# Reading substitutions in a minibinder against a PASTA domain protein

The target is a PASTA domain-containing protein from Acidimicrobium sp.

Target sequence: MTVSGGLGQTTVPNVQGQVATAAQQLLQTSPYNFVVTLVNEASTTIEQGRVVRTEPAIGAQSPAGSAITVFVSSGGNKVAVPQVEGQTEADAKTLLTNAGLIPEIKYQDVPATDVNNGKVITQGTDSGTLVEPGFVIRLTIGRAAATP

Starting binder: SLTATQVGVPIVTAFAAPGGPSPEETEELMAEAARRSREELRVIERQIERYFEQSRDDSPEAIRRKHALRAFLARLRRLM

Predicted complex (target, then binder):
Amino acid sequence: MTVSGGLGQTTVPNVQGQVATAAQQLLQTSPYNFVVTLVNEASTTIEQGRVVRTEPAIGAQSPAGSAITVFVSSGGNKVAVPQVEGQTEADAKTLLTNAGLIPEIKYQDVPATDVNNGKVITQGTDSGTLVEPGFVIRLTIGRAAATP
Amino acid sequence: SLTATQVGVPIVTAFAAPGGPSPEETEELMAEAARRSREELRVIERQIERYFEQSRDDSPEAIRRKHALRAFLARLRRLM
């Protein structure tokens, strides 16, 4: 069974800023049925991994089932994730926010005498990883229970 | 520009922090956003959206902060 998407004209939908895989899935299905090629290009306004533009352009008429090129942002600026494991909660937050990153903290119960009490046990993104500004960095921080 | 890539970070940081921004801080953040270019507003929008995609904090307090941030995003979109 063949599915013919090439019999009619479609309007290229506005996929700008969508995650590239979601945009590809949308463009490959009815009513568009486009044959998608992904190509990277730099962008200072669209974060890495998201659609910058298409050819034929967003809003253009194009035959269903025809070829489309989706230009995916490779990013314009990257920041290196700091090393924060073993740092205090306050120092880790300062290091991350100064780097333009967003700390998201989960506490793990530890004994009051534990070396990790008040300290970052894990960082969810390895130090040195290049990420976009505003990337969320998950931290697990040890914290002793308030009672005893 | 280099500043364009980070313009949403202060907004997301304020809403991600325990307690979130006060009403006064929220209005200050919105007033600053209103002075940004359309390109910068798009960056702010994307950084807020990334936070919603990446955050795993489902505590009741975080849910309230995220609800407030969605309201902020809706106001921001009216500037665009």
């Amino acid at each position: 069974m063949t599915v013919s998407g090439g019999l009619g004209q479609t309007t290229v939908p506005n996929v700008q800023g969508q995650v590239a895989t979601a945009a590809q899935q949308l463009l490959q299905t009815s009513p568009y049925n486009f044959v998608v090629t992904l190509v990277n290009e730099a962008s200072t306004t669209i974060e890495q991994g998201r659609v910058v533009r298409t050819e034929p352009a967003i809003g253009a008429q194009s035959p269903a089932g025809s070829a489309i090129t989706v230009f995916v942002s490779s990013g314009g600026n990257k920041v290196a994730v700091p090393q924060v494991e073993g740092q205090t909660e306050a120092d880790a937050k300062t290091l991350l926010t100064n780097a333009g990153l967003i700390p998201e903290i989960k506490y793990q119960d530890v004994p009051a005498t534990d070396v990790n009490n008040g300290k970052v046990i894990t960082q969810g993104t390895d130090s040195g990883t290049l990420v976009e500004p505003g990337f969320v960095i998950r931290l697990t921080i040890g914290r002793a229970a308030a009672t005893p | 520009s280099l500043t364009a890539t980070q313009v949403g970070v202060p907004i997301v940081t304020a809403f991600a922090a325990p307690g979130g921004p006060s009403p006064e801080e929220t209005e200050e953040l919105m007033a600053e956003a209103a002075r940004r270019s359309r390109e910068e507003l798009r960056v702010i929008e994307r950084q807020i959206e990334r936070y919603f995609e990446q955050s795993r904090d489902d505590s009741p307090e975080a849910i309230r902060r995220k609800h407030a941030l969605r309201a902020f995003l809706a106001r921001l979109r009216r500037l665009m």

All structures and binding outcomes here are computed predictions, not laboratory measurements.

## 1. Y51→A

Q: The starting binder is our baseline. Its Y51, in helix 3, rests against target I102 and V136. Is Y51→A likely to strengthen binding?

A: No, predicted binding is far weaker. The mutant has no reliable placement on the target, which suggests that these hydrophobic residues need more cover than a methyl group gives.

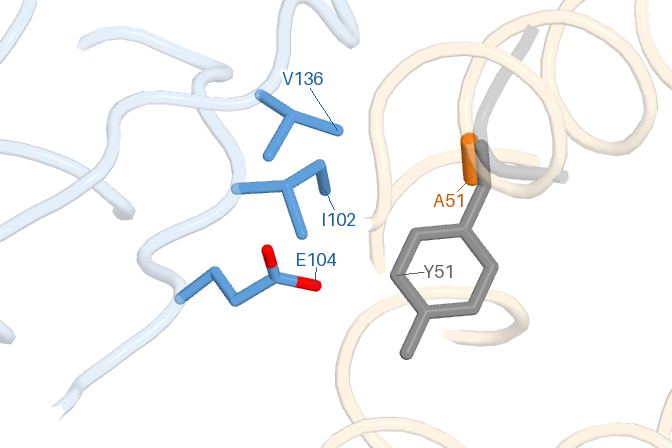
Y51→A laid onto the baseline pose near target I102, E104 and V136, with the old side chain gray, the new one orange and target residues blue. Each close-up shows one of several predicted models, with close polar atoms joined by dashes; some don't hold up in repeat predictions, and the text doesn't count them.

## 2. R50→H and Q54→E

Q: In helix 3, R50 touches target E132. Binder Q54 lies against target F135 and V136, hydrogen-bonds to the V136 backbone, and bonds through its own backbone to target R138. Would skipping R50→H with Q54→E mean missing a better predicted binder?

A: No, computed binding falls sharply, and no dependable pose emerges. Glutamate lacks glutamine's hydrogen-bond donor and histidine is mostly uncharged, so either substitution could be responsible.

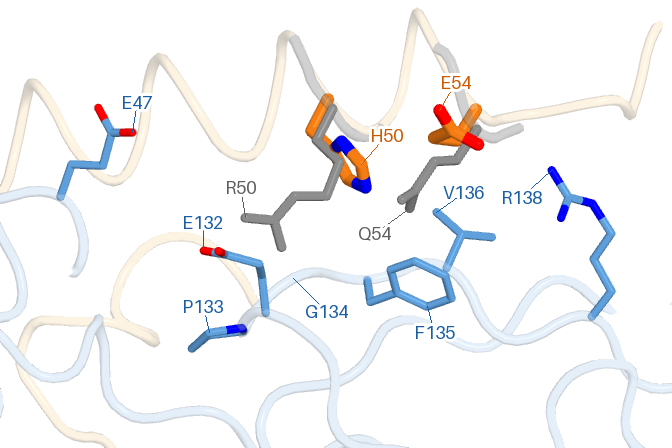
R50→H and Q54→E near target E132, F135, V136 and R138.

## 3. L2→V and R46→P

Q: Binder loop residue L2 grazes target N77, and R46 in helix 3 grazes target E47. Does L2→V with R46→P hurt or help?

A: It hurts predicted binding badly, leaving the pose uncertain. Such light contacts hardly explain that. Proline may disrupt helix 3, though its effect is not isolated.

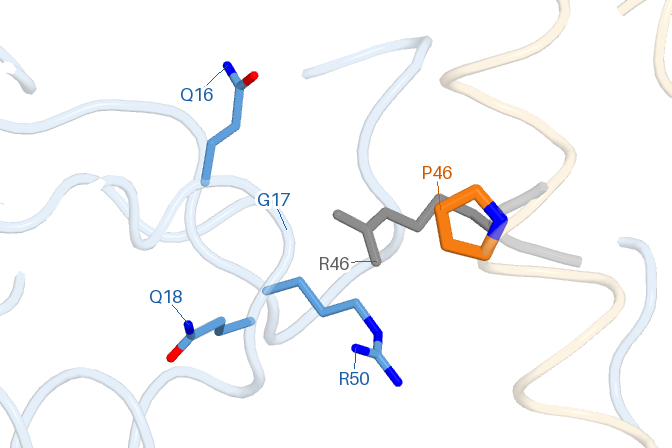
R46→P laid onto the baseline pose, with target Q16, G17, Q18 and R50.

## 4. Y51→L and R56→A

Q: Binder Y51 covers target I102 and V136. The binder's loop residue R56 bonds through its backbone to target E104 and leans on the like-charged target R138. Does Y51→L with R56→A weaken the interaction?

A: Yes, the prediction is much weaker, with no trustworthy pose. Any relief of charge repulsion seems insufficient. Losing the aromatic ring would fit mutant 1, but R56→A may contribute.

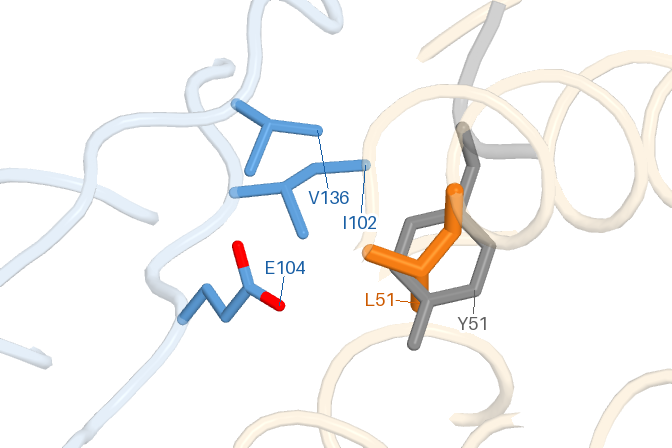
Y51→L beside target I102, E104 and V136.

## 5. A16→L and Q54→Y

Q: A16 in helix 1 brushes target I102, while binder Q54 engages target F135, V136 and R138. Is A16→L with Q54→Y predicted to strengthen or weaken binding?

A: It is predicted to weaken it. L16 still only brushes I102. Y54 keeps the V136 packing and R138 bond but loses F135 and the V136 hydrogen bond. Binder Q47 and R50 also release target P133 and E132. Tyrosine is the likelier cause, though it is not tested alone.

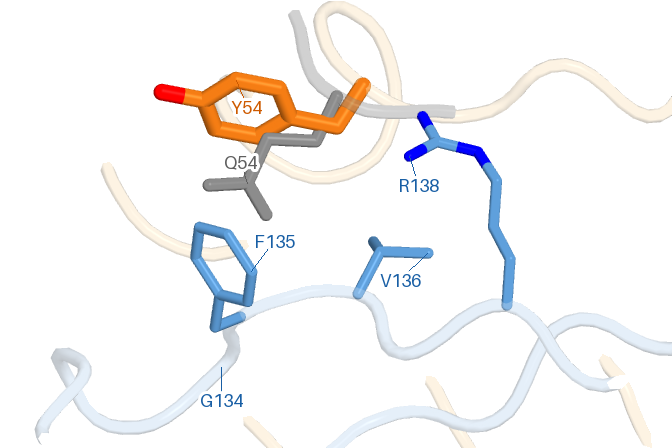
Q54→Y with target G134, F135, V136 and R138.

## 6. V43→N and R46→Q

Q: In helix 3, V43 sits against target T45 and R46 just reaches target E47. Is V43→N with R46→Q likely to strengthen binding?

A: No, predicted binding declines. Neither new residue holds a contact, and the binder shifts, gaining target T97, P103 and I105 while losing contacts with P133 and E132. Removing a positive charge near E47 may matter, but the substitutions are not separated.

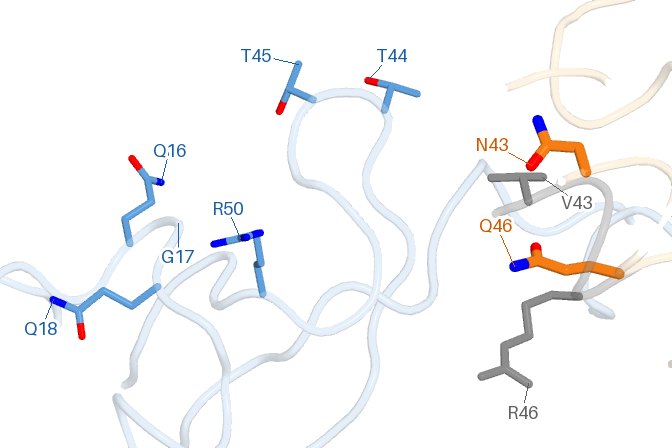
V43→N and R46→Q with target Q16, Q18, T44 and T45.

## 7. V12→L

Q: V12 in helix 1 contacts target I102. If we dropped V12→L from the panel, would we miss a better predicted binder?

A: Yes, it is predicted to bind better and becomes the baseline. L12 keeps I102 and adds target G134, while binder T5 and V9 replace Q6 against target P133. The longer side chain probably fills this nonpolar patch more fully.

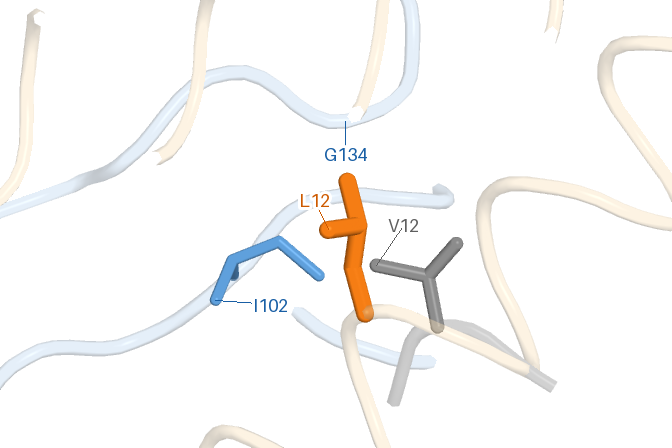
V12→L against target I102 and G134.

## 8. E39→A and V43→A

Q: From helix 3, E39 skims target T45 and V43 rests on it. Does E39→A with V43→A help or hurt?

A: Neither; computed binding is about the same, and the baseline stays. Neither alanine keeps a steady contact, so touching T45 appears dispensable.

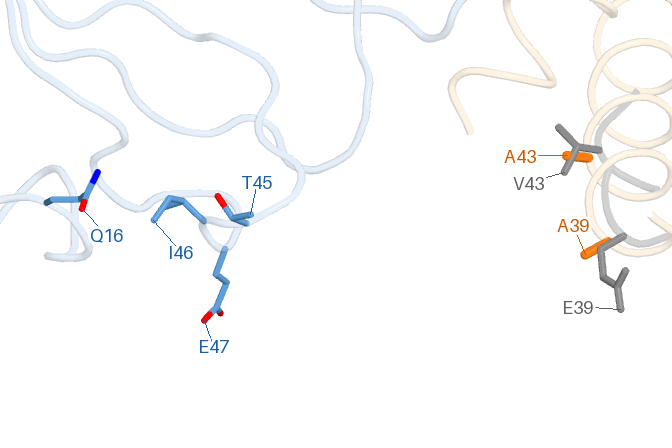
E39→A and V43→A near target Q16, T45, I46 and E47.

## 9. E39→D

Q: Binder E39 has only that glancing contact with target T45. Does shortening it, with E39→D, weaken the interaction?

A: No, the modelled interaction is essentially unaffected, and E39 stays. D39 makes no lasting contact, as might be expected at the edge of the interface.

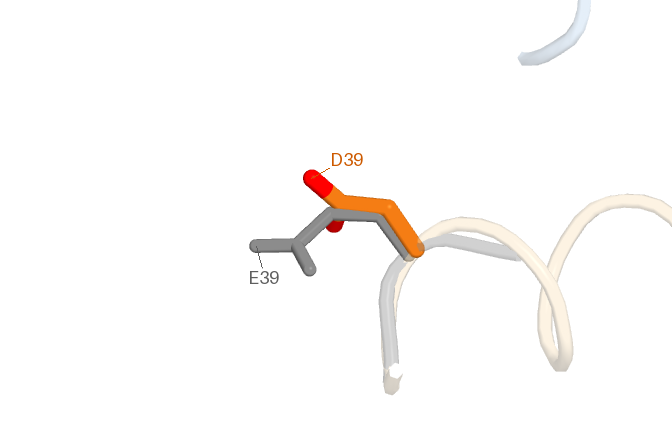
E39→D with the old binder laid onto the new pose and no target residue near enough to draw.

## 10. T13→L and I63→E

Q: T13 in helix 1 lightly touches target I102, and I63 in helix 4 has no stable target contact. Is T13→L with I63→E predicted to strengthen or weaken binding?

A: It is predicted to strengthen it, and both substitutions join L12 in the baseline. L13 settles against target T97 and I102, E63 finds no steady partner, and binder T5 leaves target P133. Added hydrophobic packing is a plausible reason, though a contribution from E63 cannot be excluded.

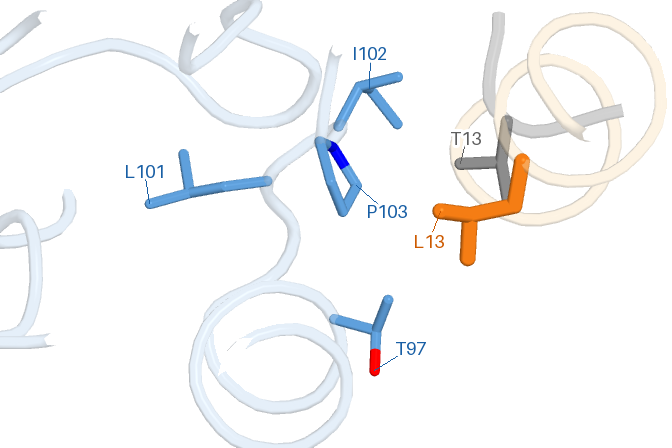
T13→L among target T97, L101, I102 and P103.

## 11. Q47→F

Q: In this baseline, Q47 of helix 3 only grazes target P133. Is Q47→F likely to strengthen binding?

A: No, predicted binding is far weaker. F47 merely skims target P133 and G134, and the binder moves. The rigid ring may fit poorly beside a loop whose exposed backbone suits a polar amide.

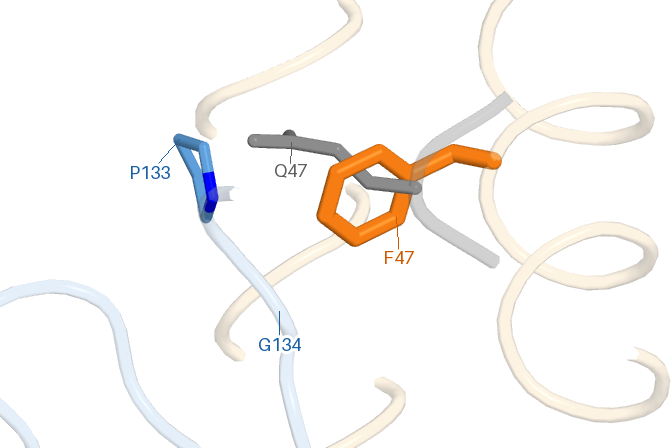
Q47→F beside target P133 and G134.

## 12. R38→P and Q47→F

Q: R38 in helix 3 holds no target contact, and binder Q47 grazes target P133. Would leaving out R38→P with Q47→F cost us a better predicted binder?

A: No, computed binding declines. F47 now lies against P133, but binder R50 loses its salt bridge to target E132, which may account for the loss. The contacts do not explain why the pair fares less badly than Q47→F alone.

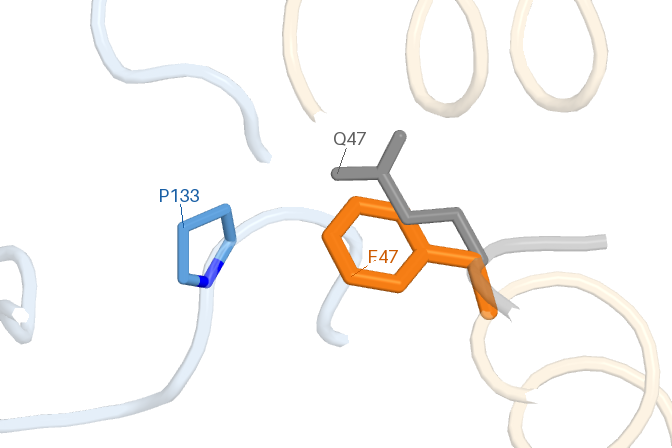
Q47→F next to target P133.

## 13. A17→F

Q: Binder A17, in the loop after helix 1, has no regular partner on the target. Does A17→F hurt or help?

A: Neither; predicted binding hardly changes, so A17 stays. The ring does reach target T97 and P103, but extra contact at this edge apparently adds little.

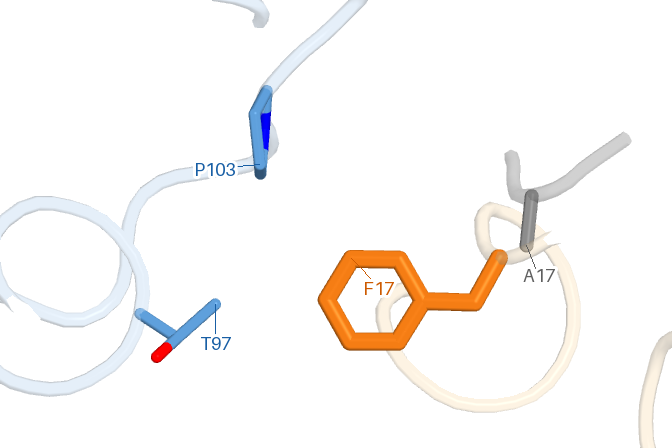
A17→F with target T97 and P103.

## 14. L13→P and Q54→R

Q: Binder L13 covers target T97 and I102, while binder Q54 meets target F135, V136 and R138. Does L13→P with Q54→R weaken the interaction?

A: Yes, the modelled interaction weakens greatly. The binder shifts, putting P13 against target G100 and P133. R54 gains a salt bridge to target E132 but loses the V136 hydrogen bond. That loss, or proline distorting helix 1, could be the cause.

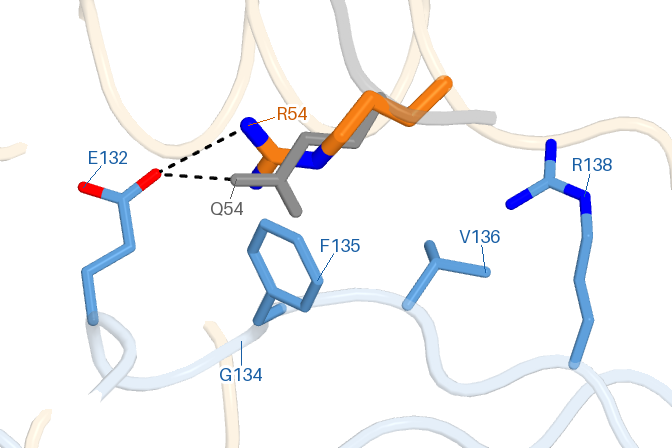
Q54→R with target E132, G134, F135, V136 and R138.

## 15. Q54→W and D57→R

Q: Binder Q54 bonds to the backbone of target V136, and D57 in the following loop touches target E104. Is Q54→W with D57→R predicted to strengthen or weaken binding?

A: It is predicted to weaken it severely. W54 spreads over target E132, G134, F135 and V136, yet lacks the V136 bond. R57 holds no contact, binder S55 loses its hydrogen bond to E104, and binder D58 brings a like charge near E104. Broader packing apparently cannot offset these polar costs.

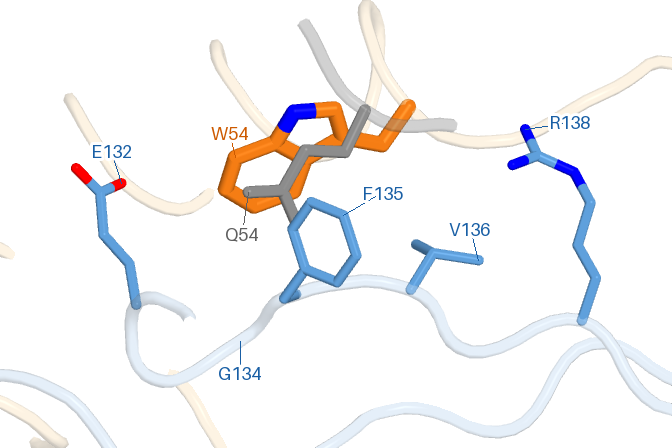
Q54→W with target E132, G134, F135, V136 and R138.

## 16. Q54→S

Q: Binder Q54 combines packing against target F135 and V136 with bonds to target V136 and R138. Is Q54→S alone likely to strengthen binding?

A: No, predicted binding drops steeply. S54 only brushes target E104, and the pose slides, moving binder L13 from target T97 and I102 to G100 and L101. Serine is polar but probably too short to do glutamine's job.

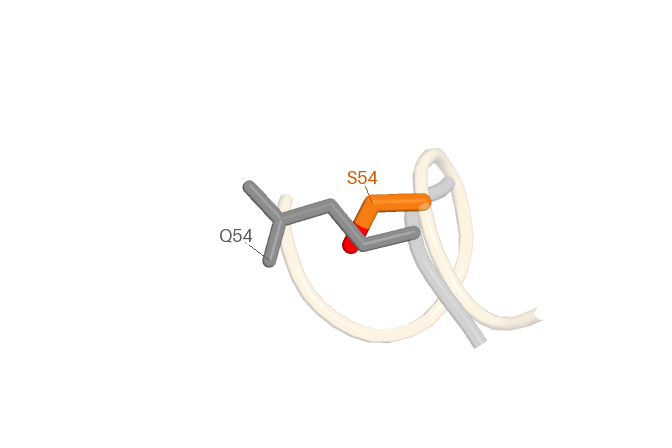
Q54→S with the old binder laid onto the new pose and no target residue close enough to show.

## What the target wants

The best design carries V12→L, T13→L and I63→E. It is predicted to bind far better than the start, with a confidently modelled interface.

Final binder: SLTATQVGVPILLAFAAPGGPSPEETEELMAEAARRSREELRVIERQIERYFEQSRDDSPEAERRKHALRAFLARLRRLM

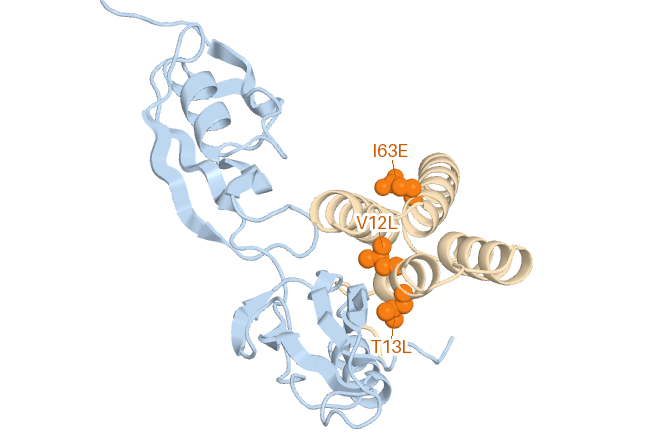
The final complex, with the target pale blue, the binder pale orange and side chains that differ from the start as orange spheres.

In helix 1, the predictions favor a hydrophobic face: V9 against target G100 and P133, L12 on target I102, and L13 on target T97 and I102. The benefit of L12 is isolated, whereas L13 arrives together with E63.

In helix 3, they favor aromatic Y51 against target V136, and glutamine at 54, the only residue tried there that is seen to bond to the V136 backbone. Binder R46 and R50 form salt bridges with target E47 and E132, while binder S55 and the R56 backbone hydrogen-bond to target E104.

Binder positions 39 and 43 tolerate alanine, and 17 tolerates phenylalanine, without predicted gain. The predictions argue against shrinking Y51, replacing Q54 or placing phenylalanine at 47. Prolines in the helices also look risky, although each is tested only alongside another substitution.